# Editing a nanobody against a Phyllobacteriaceae transcriptional repressor

The target is a DNA-binding transcriptional repressor of flagellar, motility and chemotaxis genes from Phyllobacteriaceae.

Target sequence: MNAPLNHPLPLLDLDVLRTFVAIAETGSFTTAANAVFRTPSAVSMQIKKLEDILGRSVFARDARSVTLTTDGEMLLGYARRLLSINREVVSKFIIPDIVGVVRLGSPDDYGERVLHMS

Starting nanobody, numbered sequentially along the chain: QVQLQESGGGLVQPGGSLRLSCAASGDFSGPVNVGWYRQAPGHQRELVAVKNSGGRTGYTESVKGRFTISRDNARKMVYLQMNSLKPEDTAVYYCNAVEDLSSSDYYDERQYWGQGTQVTVSS

Co-folded model of the target and the binder:
Amino acid sequence: MNAPLNHPLPLLDLDVLRTFVAIAETGSFTTAANAVFRTPSAVSMQIKKLEDILGRSVFARDARSVTLTTDGEMLLGYARRLLSINREVVSKFIIPDIVGVVRLGSPDDYGERVLHMS
Amino acid sequence: QVQLQESGGGLVQPGGSLRLSCAASGDFSGPVNVGWYRQAPGHQRELVAVKNSGGRTGYTESVKGRFTISRDNARKMVYLQMNSLKPEDTAVYYCNAVEDLSSSDYYDERQYWGQGTQVTVSS
């Protein structure tokens, strides 16, 4: 019987989680790339890296449009919470420039939080 | 090929309103996300508002409650209603469209930009 391996769990990059949320909320890799000041290819690579770390797909492979998997929907909830904590922490030490967060919901959903865009 | 052309910019006093229009010439082949961006001198072009093909909207924090994006698919128009304008809203405003050309095998998107319309807010 082998002893369990005691390896630390990977750390998720908050910058990558911000990109993931932007894609999920805008429905578009290109629109998300614009929002986070990256190229669409860089955004696609960020998502590939995220999925490699998690061992799970967060966007459907064979969908005609950007669609979250079940794992992607779960991740979205956690990603929003982690990003919210990050904003709270940073706000205690600095006053950042106002950064827009594209928050998609029903047509009149004006959401919660501003992410720093610069 | 689709081309976008903005109109409706101009000079307005603080607290005033403007409505920007964006006309698309041609037809899109797939679902389209539309948006408005702005660029002030010495700054990067920033997202102002987006409306995805499913009808959901998003706004940058500095414009929430003051700006409203809408679209009229029959007329091939996108609008930005800008209320309670501030000097900080002074910028060139660009219409944007992102066409979803993805298939079951890959994601593929095409992006279109207008030429821009100047909005100046000063007393």

All structures and binding effects here are computed estimates that await experimental confirmation.

## 1. Arg56→Ser and Ser102→Glu

With Arg56→Ser in CDR2 and Ser102→Glu in CDR3, predicted binding appears diminished relative to the starting design, which remains the incumbent. Binder Arg56 has no stable partner, and Ser102 only grazes target Arg64. The variant cannot be placed reliably, and these sparse contacts do not explain the loss.

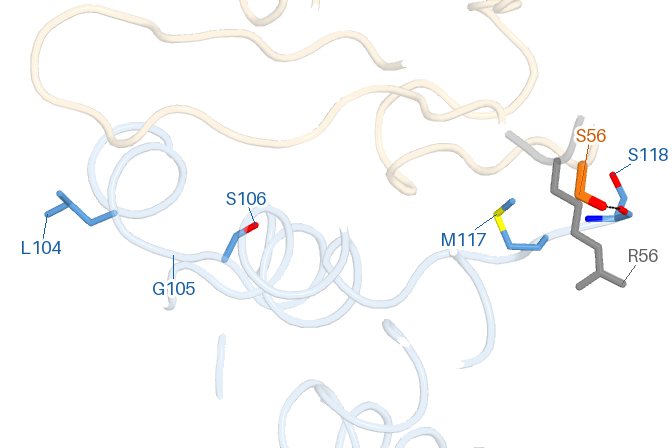
Arg56→Ser near target Met117 and Ser118, with the old side chain gray, the new one orange and target residues blue. The close-ups each come from a single predicted structure, whose polar contacts are dashed; the discussion ignores those that don't recur across predictions.

## 2. Thr57→His, Ser102→Trp and Tyr107→Leu

The expected effect of these edits on affinity is strongly detrimental, and no dependable pose emerges. In the incumbent, CDR3 Tyr107 lies against target Phe29 and Val66 and hydrogen-bonds to the Ala60 backbone, while the other two positions contribute little contact. Leucine lacks both ring and hydroxyl, a plausible but unisolated cause.

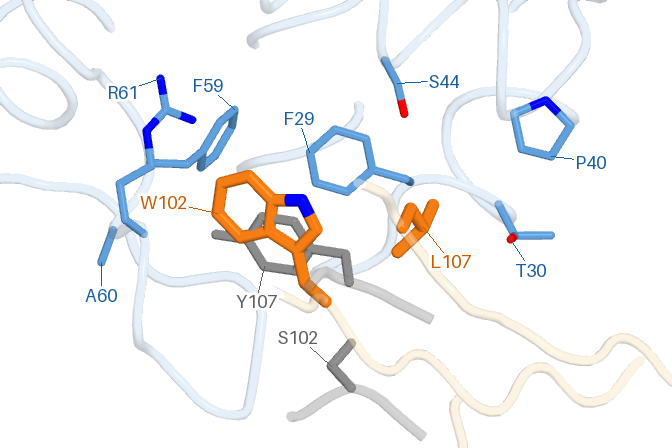
Ser102→Trp and Tyr107→Leu overlaid on the incumbent's pose, near target Phe29 and Ala60.

## 3. Tyr59→Glu and Glu109→Met

Compared with the incumbent, this variant's modelled binding is judged far worse, with no reliable pose. CDR2 Tyr59 has no steady partner, but CDR3 Glu109 hydrogen-bonds to target Ser28 and Thr30 and to the backbone of Phe29 and Thr30. A carboxylate suits such clustered hydroxyl and amide donors, and methionine probably cannot replace it.

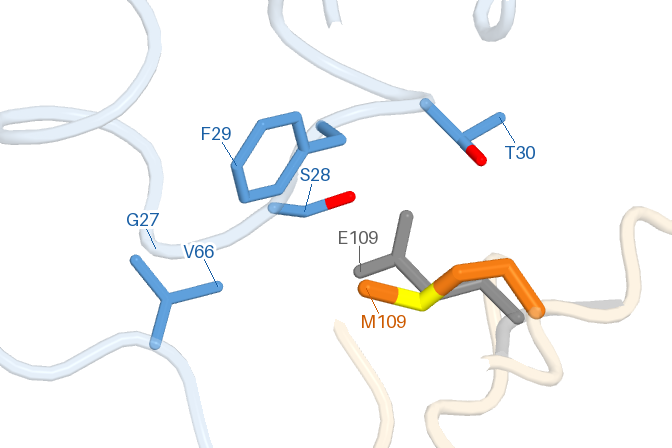
Glu109→Met overlaid on the incumbent's pose, beside target Ser28, Phe29 and Thr30.

## 4. Asn33→Ile and Asp100→Gln

The predicted effect of this pair is a large improvement, making it the incumbent. CDR1 residue 33 trades a hydrogen bond to the target Thr26 backbone for packing against Ser28. CDR3 residue 100, formerly brushing target Arg64 and Ser65, now bonds to the Gly27 backbone.

The pose also shifts: binder Tyr59 pairs backbones with target His116, binder Glu61 rests against that histidine, and binder Tyr106 meets target Phe29. The gain may reflect this broader interface, and neither edit can be credited alone.

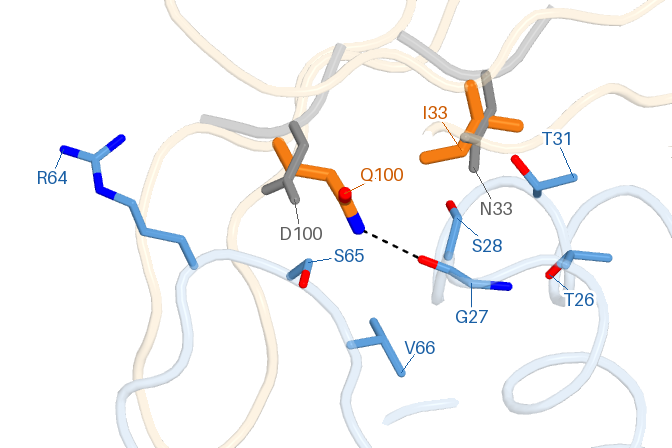
Asn33→Ile and Asp100→Gln with target Thr26, Gly27, Ser28 and Arg64.

## 5. Gln100→Tyr and Gln111→His

With these CDR3 edits, computed binding deteriorates sharply versus the incumbent, and the pose becomes uncertain. Binder Gln100 bonds to the target Gly27 backbone, while binder Gln111 contacts target Thr30 and bonds to Asn34. Rigid rings may fail to reproduce the geometry of these flexible amides.

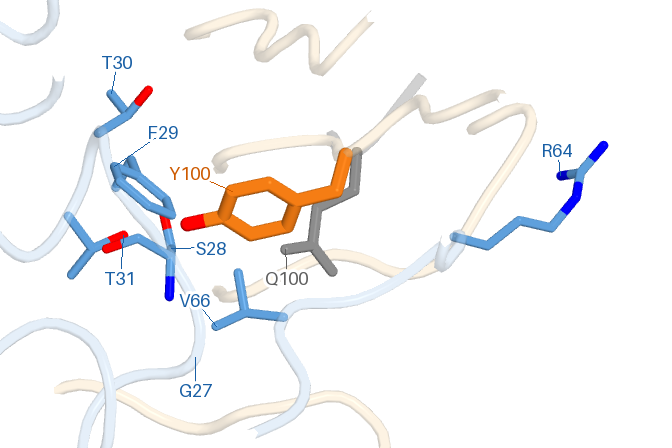
Gln100→Tyr overlaid on the incumbent's pose, near target Gly27 and Arg64.

## 6. Asn52→Thr and Tyr59→Phe

In the presence of these CDR2 edits, predicted binding appears enhanced, and both carry forward. Binder Asn52 only skims target Glu25 and Thr26, whereas threonine settles against Thr26, perhaps helped by its methyl group. Binder residue 59 keeps its backbone bond to target His116, which needs no hydroxyl.

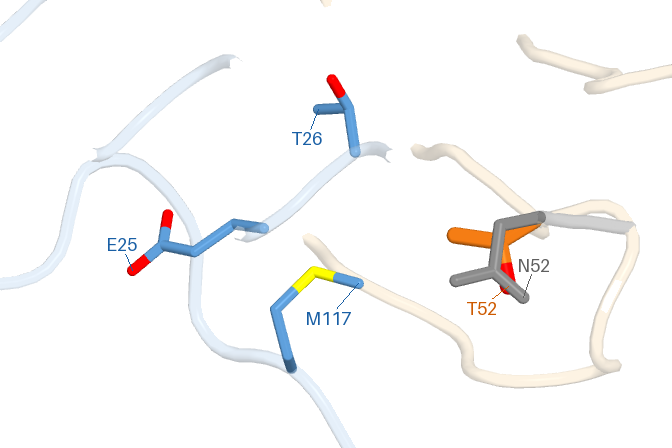
Asn52→Thr beside target Glu25, Thr26 and Met117.

## 7. Ser103→Val and Tyr106→His

Little effect on affinity is expected from these CDR3 edits, so the incumbent stays. Binder residue 103 loses its backbone bond with target Ala63, and residue 106 leaves target Phe29 and only grazes Arg61. Binder Tyr107 may compensate by moving from target Ser44 to Ala60, Ser65 and Val66.

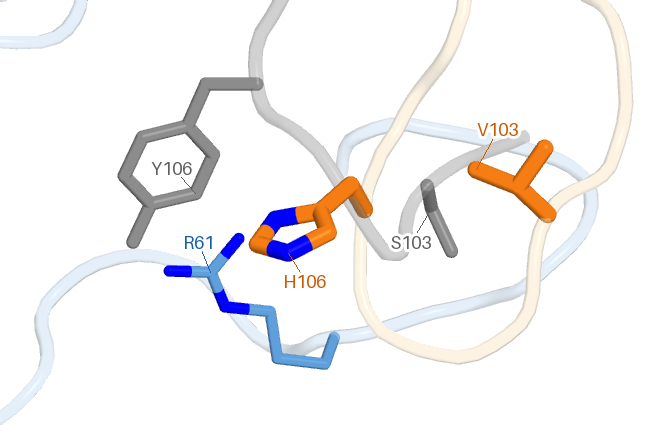
Tyr106→His and Ser103→Val near target Arg61, with the old binder overlaid on the new pose.

## 8. Gly58→Trp, Ser103→Glu and Tyr107→His

This variant's computed binding is judged about equivalent to the incumbent's, and it is not retained. In a shifted pose, CDR2 Trp58 hydrogen-bonds to target Glu25, binder Glu103 forms a salt bridge with target Arg64, and binder His107 engages target Phe29 and Ser44. Lost hydrophobic packing against target Leu115 and Met117 may offset these gains.

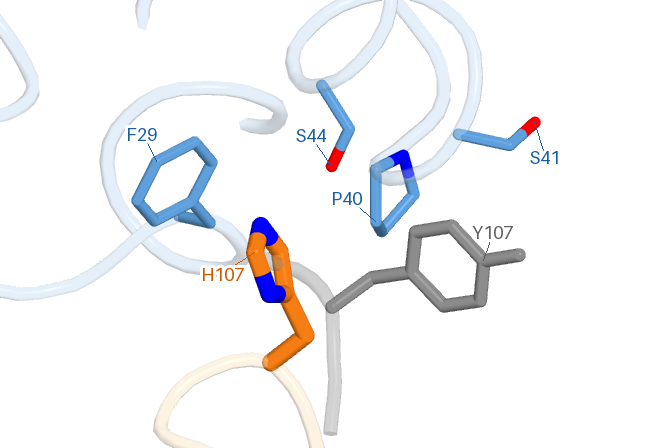
Tyr107→His among target Phe29, Pro40, Ser41 and Ser44.

## 9. Ile33→Asn and Phe59→Tyr

The modelled effect of these reversions is a reduction in binding. Binder Asn33 gives up packing against target Ser28 for hydrogen bonds to Thr31 and the Thr26 backbone, while binder residue 59 keeps its backbone pairing. The new polar bonds may not repay the cost of shedding water.

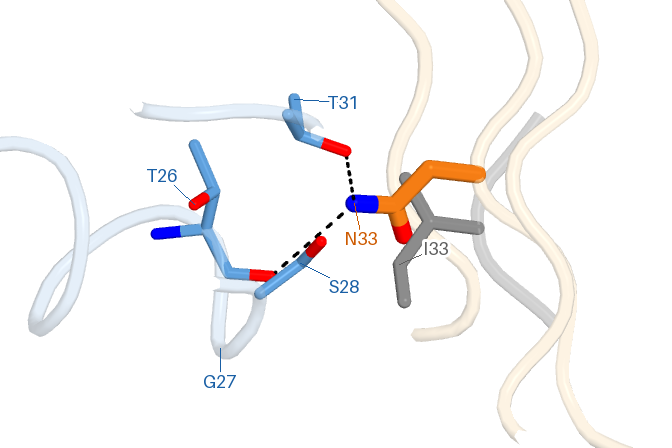
Ile33→Asn beside target Thr26, Ser28 and Thr31.

## 10. Leu101→Glu and Gln111→Leu

Predicted binding falls far below the incumbent's with this CDR3 pair. Binder residue 101 only brushes target Arg64 in either form. Binder Leu111 still touches target Thr30 but cannot hydrogen-bond to Asn34, and binder Val98 and Glu109 lose their packing against that threonine. The glutamine amide may therefore help organize the whole patch.

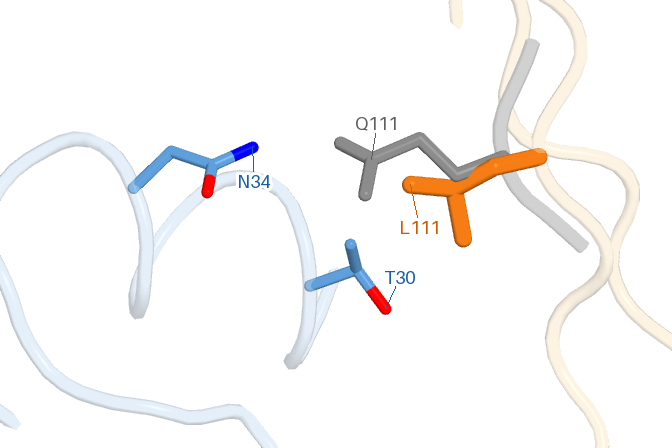
Gln111→Leu with target Thr30 and Asn34.

## 11. Arg56→Lys and Phe59→Tyr

With these conservative CDR2 edits, modelled binding appears unaffected, and the incumbent stands. Binder residue 56 keeps its charge and moves from target Met117 to Ser118, while the backbone pairing with His116 persists. Tolerance of binder Tyr59 here suggests that Ile33→Asn drives the loss in design 9.

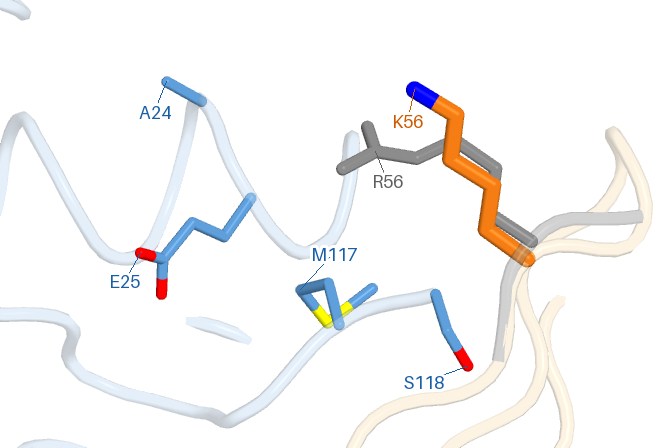
Arg56→Lys near target Glu25, Met117 and Ser118.

## 12. Phe59→Gln and Asn96→Thr

The predicted effect of this pair on affinity is strongly detrimental. Binder Gln59 retains the backbone bond with target His116, and CDR3 residue 96 loses only a marginal contact with target Asn34. These small contact changes do not account for so large a decline.

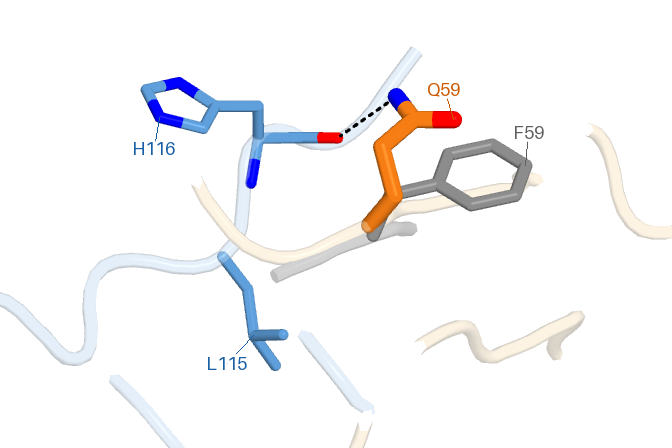
Phe59→Gln beside target Leu115 and His116.

## 13. Gly30→Tyr, Gly58→Leu and Ser103→His

This variant's expected binding is judged similar to that of the incumbent, which stays. CDR1 residue 30 remains without a stable partner, while binder Leu58 nestles against target Glu25, Thr26 and Leu115 in a shifted pose. Possibly cancelling this, binder Val50 and Arg56 lose packing on the target's terminal strand, and His103 lacks the backbone bond to target Ala63.

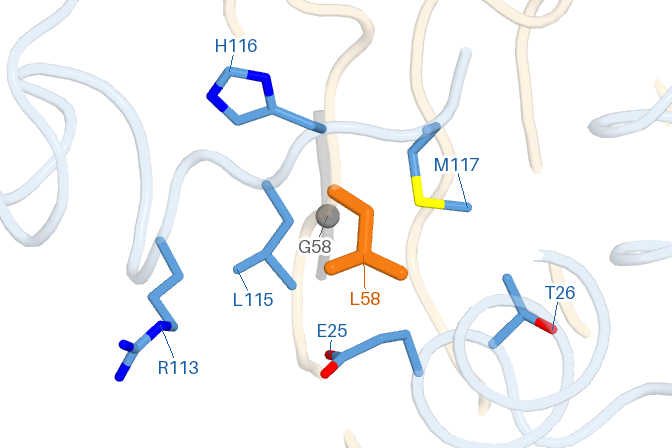
Gly58→Leu among target Glu25, Thr26 and Leu115.

## 14. Gly58→Asp and Glu109→Lys

The computed effect of these edits is a large reduction in binding, with no trustworthy pose. Binder Gly58 makes only light contacts, whereas Glu109 accepts hydrogen bonds from target Ser28 through Thr30. Lysine's ammonium group cannot accept them, so the result, like design 3, points to a need for the carboxylate.

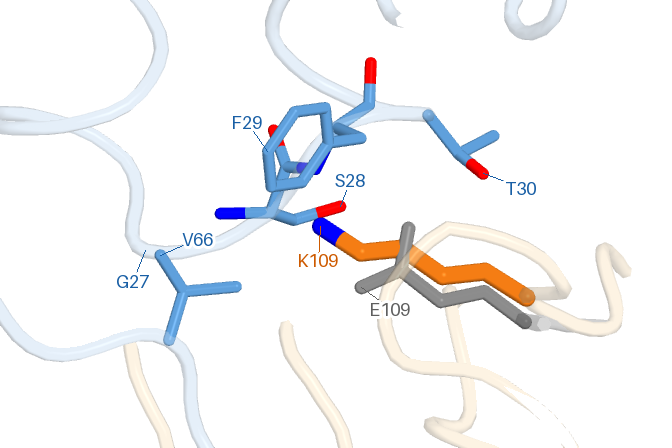
Glu109→Lys overlaid on the incumbent's pose, beside target Ser28, Phe29 and Thr30.

## 15. Gly58→Ala and Ser103→Tyr

With this pair, predicted binding deteriorates versus the incumbent. Binder Tyr103 lies against target Asp62 and Ala63 but loses the backbone bond. Packing against target Leu115 and Met117 disappears as in design 13, and binder Ala58 is perhaps too small to supply replacement contacts.

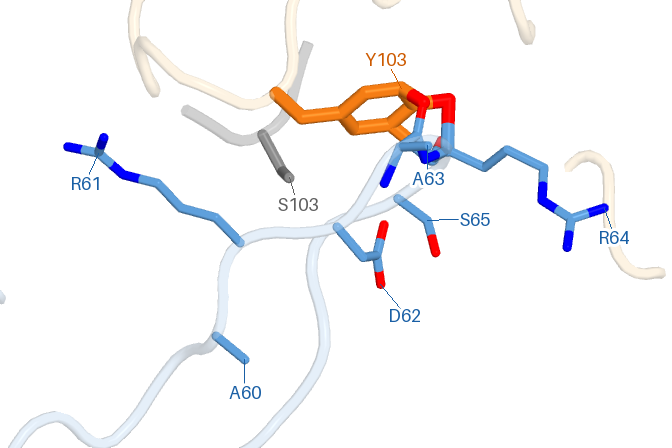
Ser103→Tyr beside target Asp62, Ala63 and Arg64.

## 16. Phe59→His, Gln100→Asn and Tyr106→His

In the presence of these edits, computed binding appears enhanced, and all three carry forward. Binder His59 preserves the pairing with target His116. The shorter Asn100 switches its hydrogen bond from the target Gly27 backbone to that of Arg64, while binder His106 gives up packing on target Phe29 and Arg61. Binder Ser102 and Ser104 now press against target Arg64, and framework Glu46 against target Phe37. A better-seated CDR3 may explain the gain, although no edit is isolated.

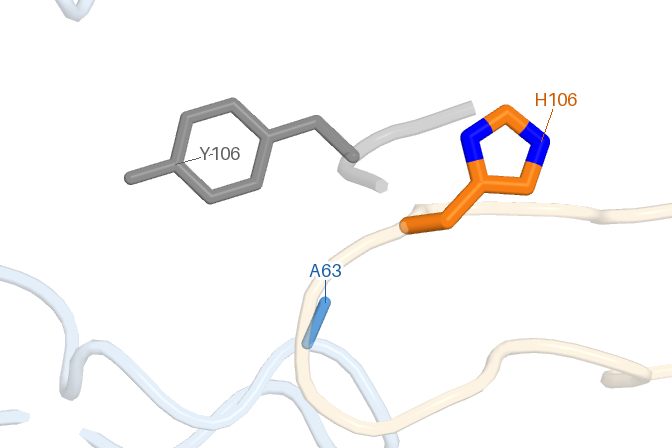
Tyr106→His near target Ala63, with the old binder overlaid on the new pose.

## 17. Ser103→Val and Ser104→Asp

No clear effect on affinity is expected from this CDR3 pair, and it is not kept. Both positions lose their backbone bonds, to target Arg64 and Ala63 respectively. New contacts from binder Ser102, Asp105 and Tyr107 to the same target loop may compensate.

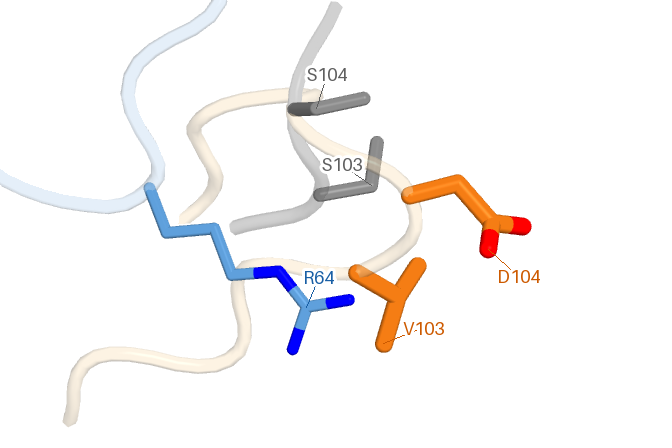
Ser104→Asp and Ser103→Val near target Arg64, with the old binder overlaid on the new pose.

## Final design and target preferences

Design 16 is the overall best, with predicted binding far better than the start and a confidently modelled interface. It carries Asn33→Ile, Asn52→Thr, Tyr59→His, Asp100→Asn and Tyr106→His.

Final sequence: QVQLQESGGGLVQPGGSLRLSCAASGDFSGPVIVGWYRQAPGHQRELVAVKTSGGRTGHTESVKGRFTISRDNARKMVYLQMNSLKPEDTAVYYCNAVENLSSSDHYDERQYWGQGTQVTVSS

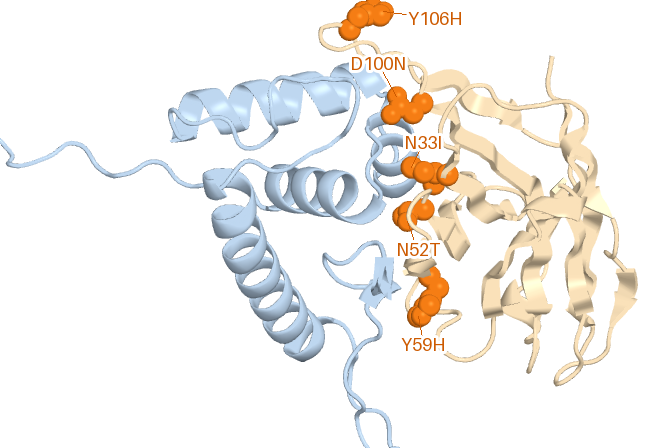
The final complex, with the target pale blue, the binder pale orange and side chains that differ from the start as orange spheres.

The predictions favor a polar core: a carboxylate at binder position 109 facing target Ser28 through Thr30, and an amide at binder position 111 that joins framework Tyr37 in bonding to target Asn34. Around this core, they favor compact branched side chains at binder positions 33 and 52, an amide at 100 and an aromatic ring at 107. CDR2 pairs backbones with target His116 and Ser118, and tyrosine, phenylalanine and histidine all appear acceptable at its position 59.

These preferences are inferred from combined edits. The predictions argue against replacing binder Glu109 or Gln111, and against combining Phe59→Gln with Asn96→Thr. They show no net benefit from enlarging binder Gly58 or Ser103, where new contacts tend to come at the expense of existing ones.